Interviewer: The target is a tetratricopeptide repeat protein from Hymenobacter: MPEPMSRAEHLQWAKDRALAYVDAGDLASAGASFLSDLSKHPAIKPGTVHLLYALEALSGGLNTPDKVRAFINGTN

The starting antibody Fv, numbered sequentially along its heavy chain (HC) and light chain (LC), is: VH: EVQLQQSGAEIVRSGASVKLSCAASGFTFTHAYMHWVKQRPEQGLEWIGWISLGSGNTAYAPKFQGKATMTADTSSNTAYLQLSRLTSEDTAVYFCNGFKINLEKDYLNYWGQGTTLTVSS VL: DVLMTQTPLSLPVSLGDQASISCRSSQSLQLFPGINFLEWYLQKPGQSPKLLIYKASNRESGVPDRFSGSGSGTDFTLKISRVEAEDLGVYYCFQGLLTPSTFGGGTKLEIK

Computed backbone of the complex, before any changes:
């Protein structure tokens, strides 16, 4: 079995995949990709980032590529 | 240590406006959020709205649309709640509740001490 | 609006008793499987509210393990296994998932 990714490697992998969707103009898939990938590493506590993403999305705070990039890149 | 320091008590006349402040220390406003919460004397907690402290994006409870305006100043790490056309119904304690995510600690949640607003006739 | 109904409104106890507080929401608070966006707060007289539980069952740092949260969907419970004097005050459930965000009406935990 290959060695599992570190927390930092996994987080960057999740960001890179989501940002590729942003670059393609698919903001909905970017969000779904990011949140799904974050929940796949035992060192990452999912849930609260999902809530904050939902709050931003429902209030129009993630309606441009730049806003989605800022959310993704600011998540650590 | 994170602190949310709210502005001092206010006595304001009916019909006027007031601007309450909530100054943060120990964290930056980027990727941070704040609820504003009202509590009338001997009453429960009432949600006013939330603001993204970095972007200024907001959402309000319908009751507070047109009554409350939330803003943030990232250069001073201070959030503001403005209340207009004050009536006796606005007499309450107003709390700021700052929150942000940290994928290691999950959820960071902090409260200011509250600001008492008294609206006089 | 999501209605948050707490029961009981007043809960008299003796120190050392177990206490149980119910919160029911008019809409599901589950955004993802196993993740429910329900928070519990305690407000002591003259103080700001303090977060106890988030995501229905996660204890906030520094909160004693005699506090536990459970439930999913629309039905949630806060339990205190052995009530201490510092636990007295008003408990609120809160949902921040659906706009407008809403608090429950509160449950006053007080000495018999």
């Amino acid at each position: 079995m290959p060695e599992p990714m570190s927390r930092a490697e996994h987080l960057q992998w999740a960001k890179d995949r989501a940002l590729a969707y942003v670059d393609a103009g698919d903001l909905a898939s970017a969000g779904a990709s990011f949140l799904s990938d974050l929940s796949k590493h035992p060192a990452i506590k999912p849930g609260t980032v999902h809530l904050l993403y939902a709050l931003e999305a429902l209030s129009g705070g993630l309606n441009t590529p730049d806003k989605v990039r800022a959310f993704i890149n600011g998540t650590n | 240590e994170v602190q949310l320091q709210q502005s001092g008590a206010e006595i304001v006349r009916s019909g006027a406006s007031v601007k309450l402040s909530c100054a943060a220390s120990g964290f930056t406003f980027t990727h941070a959020y704040m609820h504003w919460v009202k509590q009338r004397p001997e009453q429960g907690l009432e949600w006013i709205g939330w603001i993204s402290l970095g972007s200024g994006n907001t959402a309000y409870a319908p009751k507070f649309q047109g009554k409350a305006t939330m803003t943030a100043d990232t250069s001073s790490n201070t959030a503001y709640l403005q209340l207009s056309r004050l009536t006796s119904e606005d007499t309450a304690v107003y709390f700021c509740n700052g929150f942000k995510i940290n994928l290691e600690k999950d959820y960071l949640n902090y409260w200011g001490q509250g600001t008492t607003l008294t609206v006089s006739s | 609006d999501v209605l948050m109904t707490q029961t009981p409104l007043s809960l008299p106890v003796s120190l050392g008793d177990q206490a149980s507080i119910s919160c029911r929401s008019s809409q599901s608070l589950q955004l993802f499987p196993g993740i429910n966006f329900l928070e519990w707060y305690l407000q002591k007289p003259g103080q700001s509210p303090k977060l106890l539980i988030y995501k229905a069952s996660n204890r906030e740092s520094g909160v004693p393990d005699r506090f536990s949260g459970s439930g999913s969907g629309t039905d949630f419970t806060l339990k205190i296994s052995r009530v201490e004097a510092e636990d007295l005050g008003v408990y609120y459930c809160f949902q921040g998932l659906l706009t407008p965000s809403t608090f429950g009406g509160g449950t006053k935990l007080e000495i018999k």

Designer: Every structure and outcome here is a computed prediction, not a laboratory measurement.

Interviewer: What happens with HC N57H and L103S?

Designer: Predicted affinity decreases. HC Asn57, in CDR-H2, hydrogen-bonds to target Glu56 and Ser59. HC Leu103, in CDR-H3, rests against target Ile44, Val49, Thr75 and Asn76, with backbone hydrogen bonds to Lys45 and Asn76. Serine would offer far less nonpolar surface, but the variant has no reliable placement, so its contacts are unknown.

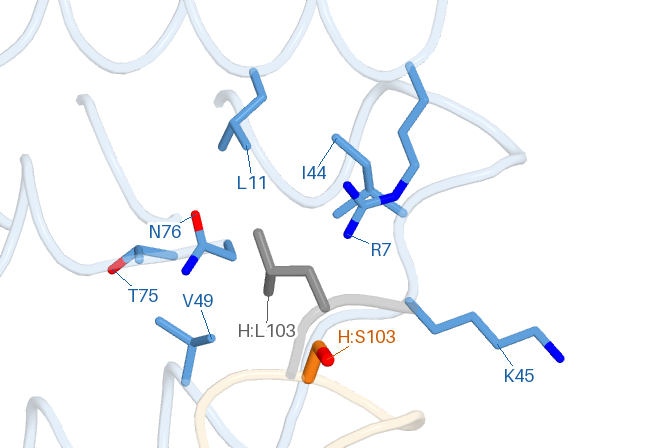
HC L103S near target Ile44, Val49 and Asn76, with the old side chain gray, the new one orange and target residues blue. In every panel, a dashed line is a polar contact in that particular model; the text follows the consensus of the predictions, so the two can differ.

Interviewer: And HC N57H with D106I?

Designer: This is also disfavored by the calculation, and its position is uncertain. HC Asp106, in CDR-H3, touches target Lys45 and hydrogen-bonds to Thr48, a bond isoleucine's side chain cannot make. The histidine may also contribute.

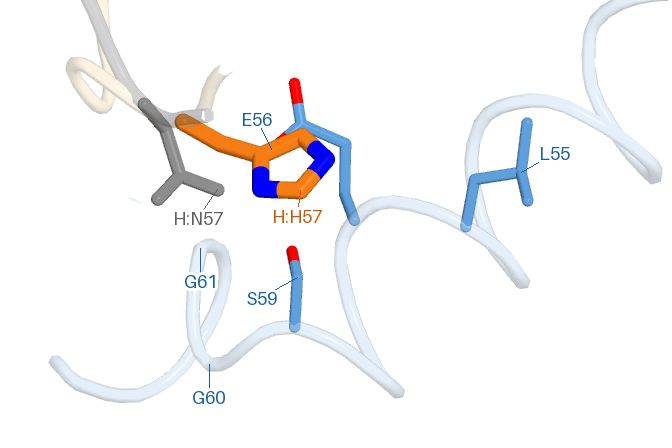
HC N57H beside target Glu56 and Ser59.

Interviewer: What about HC S52D with LC Y54R?

Designer: The pair is predicted to weaken binding. HC Ser52 only grazes target Glu56, as the framework residue LC Tyr54 does target Thr48. The new arrangement is unresolved, though aspartate could repel Glu56. The starting sequence remains the working design.

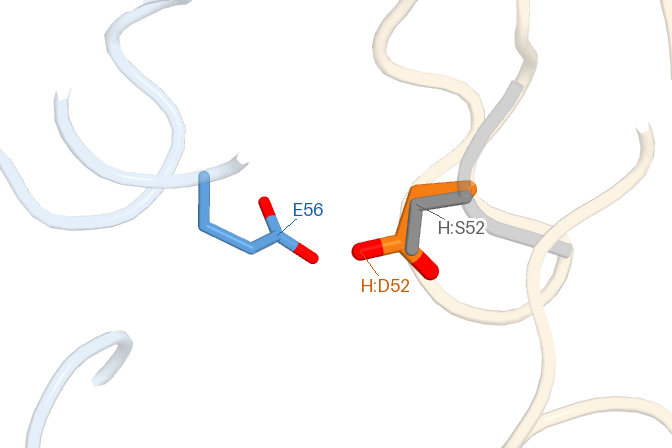
HC S52D near target Glu56, overlaid on the earlier pose.

Interviewer: How do HC T58K and Y107R fare?

Designer: Predicted affinity increases, and both enter the working design. HC Arg107 lies against target Thr48, as the tyrosine did. HC Thr58 brushed target Ser59, whereas the lysine has no lasting contact, and HC Asp106 loses its packing against target Lys45. These contacts don't explain the gain.

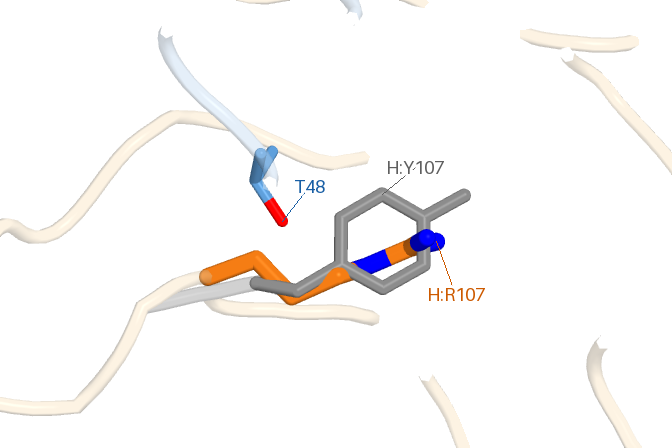
HC Y107R beside target Thr48.

Interviewer: Next, HC L103E with LC F37H?

Designer: That variant is far less likely to bind, by the model, which cannot settle its placement. In the working design, HC Leu103 also reaches target Leu11 and Leu38, a greasy setting where a charge is probably costly. LC Phe37, in CDR-L1, covers target Gly47 and Leu51, which may suit the more polar histidine less.

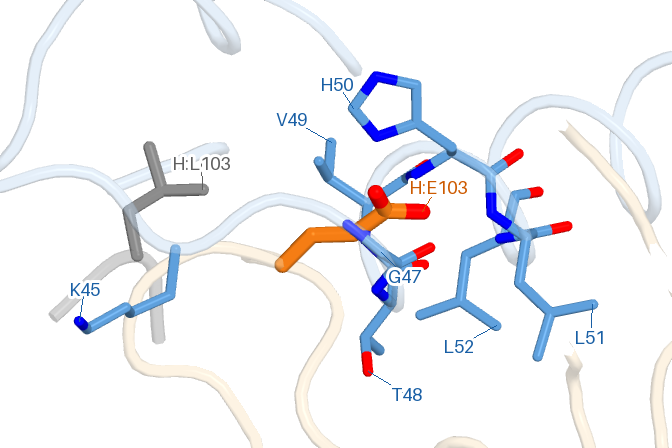
HC L103E with target Lys45, Val49 and Leu51, overlaid on the earlier pose.

Interviewer: And HC L103T with LC G96L?

Designer: Predicted affinity decreases sharply, with no dependable pose. Threonine is shorter and more polar than HC Leu103 and may fill its pocket poorly. LC Gly96, in CDR-L3, just skims target Leu51 and Leu55, so a leucine there could cause crowding.

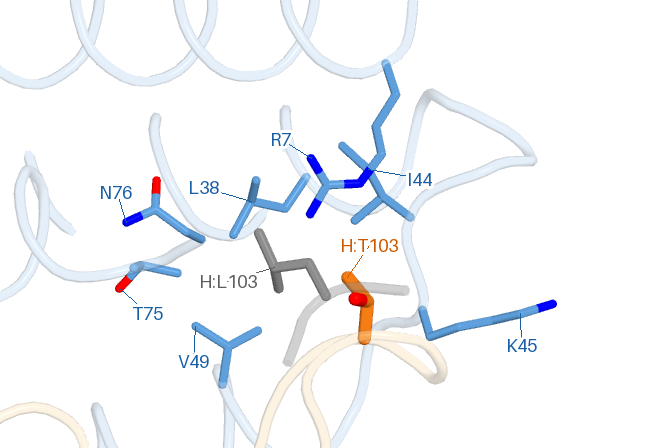
HC L103T near target Leu38, Ile44 and Val49, overlaid on the earlier pose.

Interviewer: What do HC N57D and L103D do?

Designer: They are strongly disfavored by the calculation, and the docking is unclear. Unlike HC Asn57, aspartate cannot donate a side-chain hydrogen bond to target Glu56 and would share its negative charge. The other aspartate replaces a leucine among nonpolar neighbors.

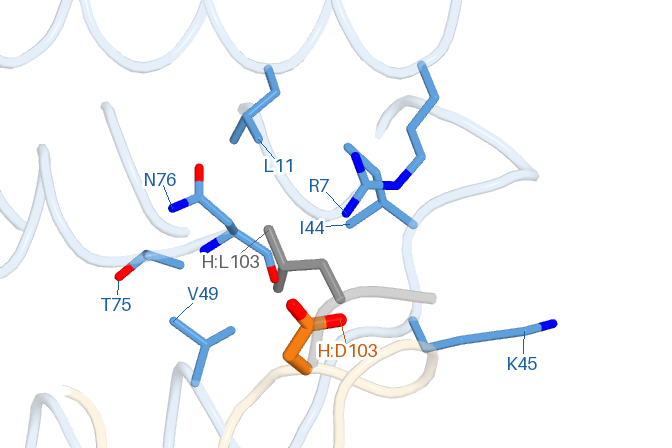
HC L103D near target Leu11, Ile44 and Val49, overlaid on the earlier pose.

Interviewer: How about HC T30S and F99L?

Designer: They are predicted to strengthen binding, so the working design takes both. HC Leu99, in CDR-H3, keeps the phenylalanine's contact with target Leu52, suggesting that an aromatic ring is unnecessary there. HC position 30 has no persistent contact before or after, while HC Asn57 now touches target Gly61. Neither edit can be credited alone.

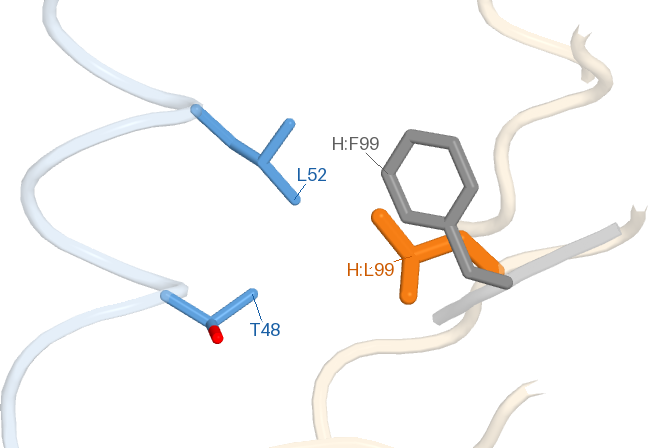
HC F99L with target Thr48 and Leu52.

Interviewer: Then HC L103F with E104S?

Designer: Predicted affinity decreases steeply, and no trustworthy pose emerges. HC Glu104 forms a salt bridge with target Arg7, which serine cannot keep. Phenylalanine is nonpolar like HC Leu103, but its ring may be the wrong shape for the pocket.

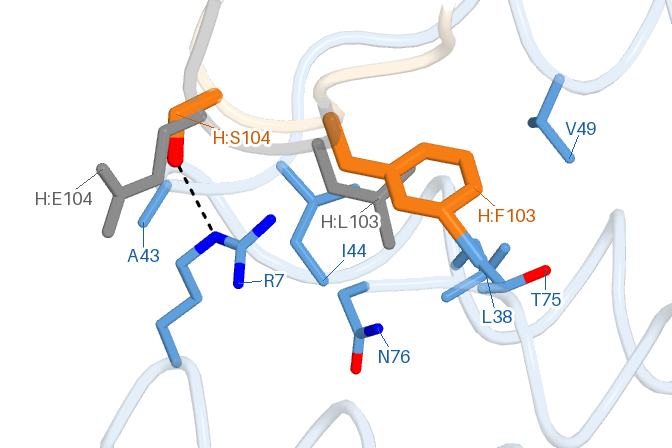
HC L103F and E104S near target Arg7, Ile44 and Val49.

Interviewer: What comes of HC N57Y and D106I?

Designer: The calculation heavily disfavors them and leaves the placement in doubt. Tyrosine may be too large to reproduce HC Asn57's bonds to target Glu56 and Ser59. Isoleucine again removes the carboxylate of HC Asp106, a residue now bonded to both side chain and backbone of target Thr48.

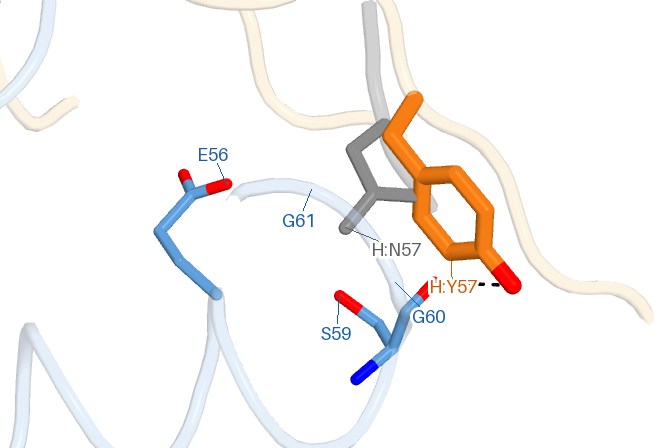
HC N57Y near target Glu56, Ser59 and Gly61.

Interviewer: And HC I101Y with E104L?

Designer: By the model, this variant is much less likely to bind, and its contacts cannot be trusted. HC Ile101, in CDR-H3, nestles against target Val49, Leu52 and Phe71, where tyrosine may not fit. Leucine at HC 104 forfeits the salt bridge to target Arg7.

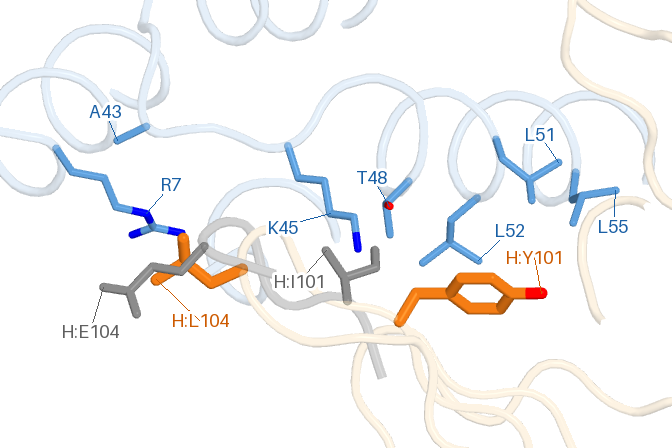
HC I101Y and E104L with target Arg7, Thr48 and Leu52.

Interviewer: What about HC Y33F and L103Y?

Designer: They are predicted to weaken binding greatly, without a clear pose. HC Tyr33, in CDR-H1, leans on target Leu52 and Glu56 and hydrogen-bonds to the latter. Phenylalanine lacks the hydroxyl for that bond, while tyrosine may overfill HC Leu103's pocket.

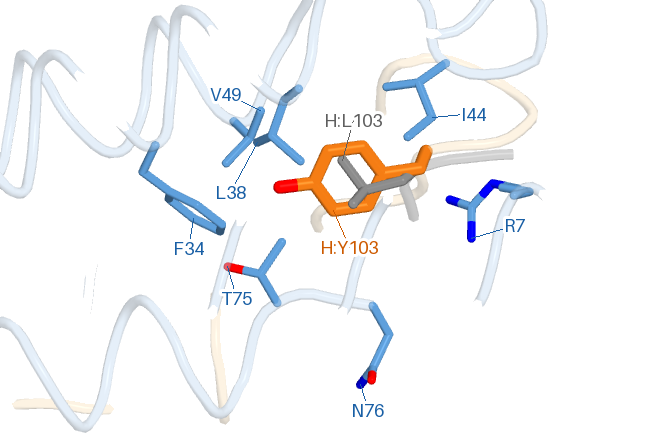
HC L103Y near target Leu38, Ile44 and Val49.

Interviewer: How do HC W50Q and S52H compare?

Designer: Predicted affinity decreases substantially, and the orientation is uncertain. HC Trp50, in CDR-H2, spreads over target Leu55 and Glu56, and glutamine offers much less surface. HC Ser52 hydrogen-bonds to Glu56 at this stage, and the bulkier histidine may disrupt that.

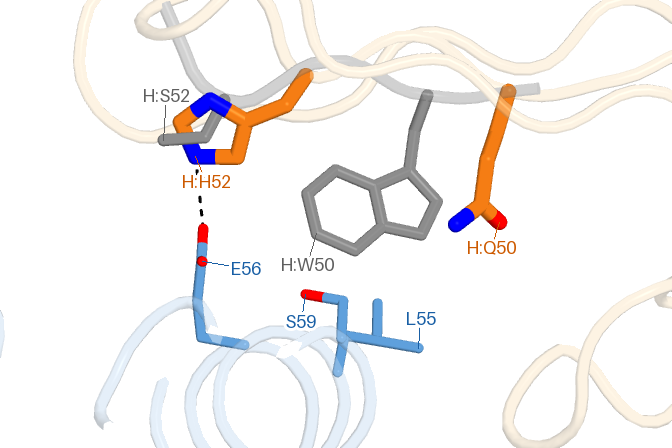
HC W50Q and S52H near target Leu55, Glu56 and Ser59.

Interviewer: And HC N57R with L103R?

Designer: The pair is strongly disfavored by the calculation, with no settled placement. Arginine at HC 57 could in principle pair with target Glu56, but may be too long to keep asparagine's bonds. At HC 103 it brings charge to a largely nonpolar site.

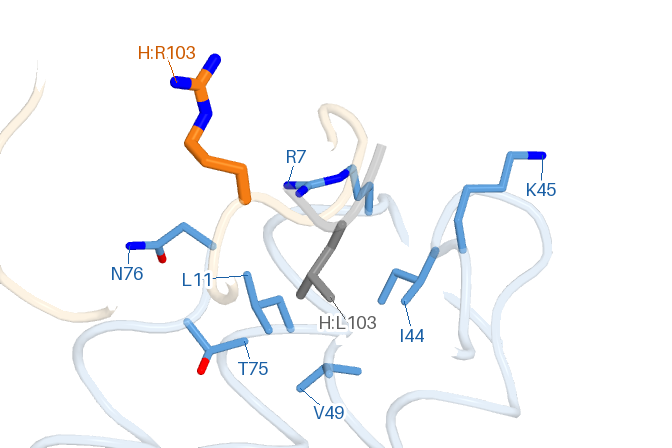
HC L103R near target Arg7, Leu11 and Ile44, overlaid on the earlier pose.

Interviewer: What happens with HC A32F and I101L?

Designer: Predicted affinity increases greatly, and both are kept. HC Leu101 retains target Val49 and Leu52, trading Phe71 for Thr48. HC position 32 makes no stable target contact either way, but neighboring HC His31 leaves target Gly74, settles against Phe71, and hydrogen-bonds to Phe71's backbone and to Thr75. Meanwhile, HC Ser52 loses its bond to target Glu56, and HC Asn57 its contact with Gly61. The new phenylalanine may reshape CDR-H1, though the two edits' effects cannot be separated.

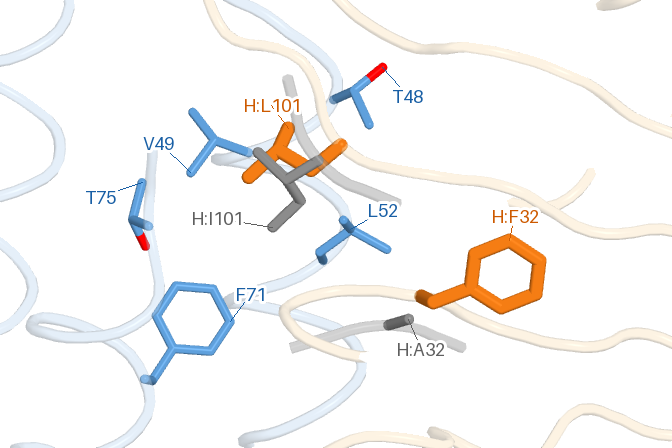
HC I101L and A32F with target Val49, Leu52, Phe71 and Thr75.

Interviewer: Which design is best overall?

Designer: That last variant, carrying HC T30S, A32F, T58K, F99L, I101L and Y107R. It has a confidently modelled interface and is far more likely to bind than the start, by the model. Its sequence is: VH: EVQLQQSGAEIVRSGASVKLSCAASGFTFSHFYMHWVKQRPEQGLEWIGWISLGSGNKAYAPKFQGKATMTADTSSNTAYLQLSRLTSEDTAVYFCNGLKLNLEKDRLNYWGQGTTLTVSS VL: DVLMTQTPLSLPVSLGDQASISCRSSQSLQLFPGINFLEWYLQKPGQSPKLLIYKASNRESGVPDRFSGSGSGTDFTLKISRVEAEDLGVYYCFQGLLTPSTFGGGTKLEIK

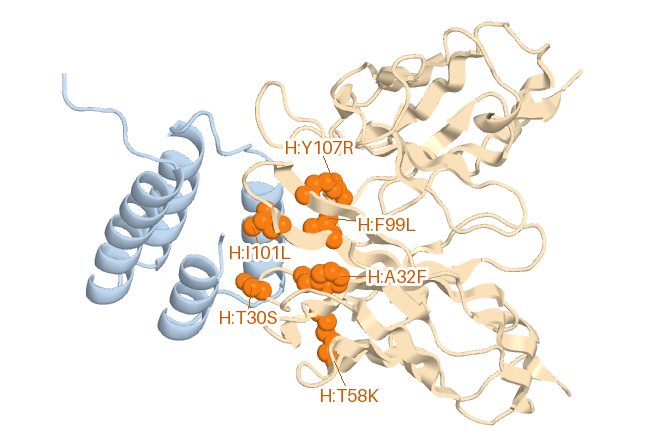
The final complex, target pale blue and binder pale orange, with side chains that differ from the start as orange spheres.

Interviewer: So what does this target want from a binder?

Designer: The predictions favor aliphatic side chains in CDR-H3: HC Leu99 and Leu101 on the helical patch around target Leu52, and HC Leu103 by target Leu11, Ile44 and Val49, with its backbone bonded to Lys45. Aromatics cover the flanks, with HC Trp50 on target Leu55, LC Phe32 on His50 and LC Phe37 on Leu51.

They also favor matched polar partners: HC Tyr33 and Asn57 for target Glu56, HC Glu104 for Arg7, HC Asp106 for Thr48, and HC His31 for Thr75 and the Phe71 backbone.

Every variant replacing HC Asn57, Leu103, Glu104 or Asp106 is disfavored, although edits always come in pairs, so individual blame is an inference. The predictions argue against polar, charged or aromatic residues at HC 103, added acids near target Glu56, and removing hydrogen-bonding groups. The favored variants instead combine an edit that keeps a nonpolar contact with one at a position that has little or no target contact.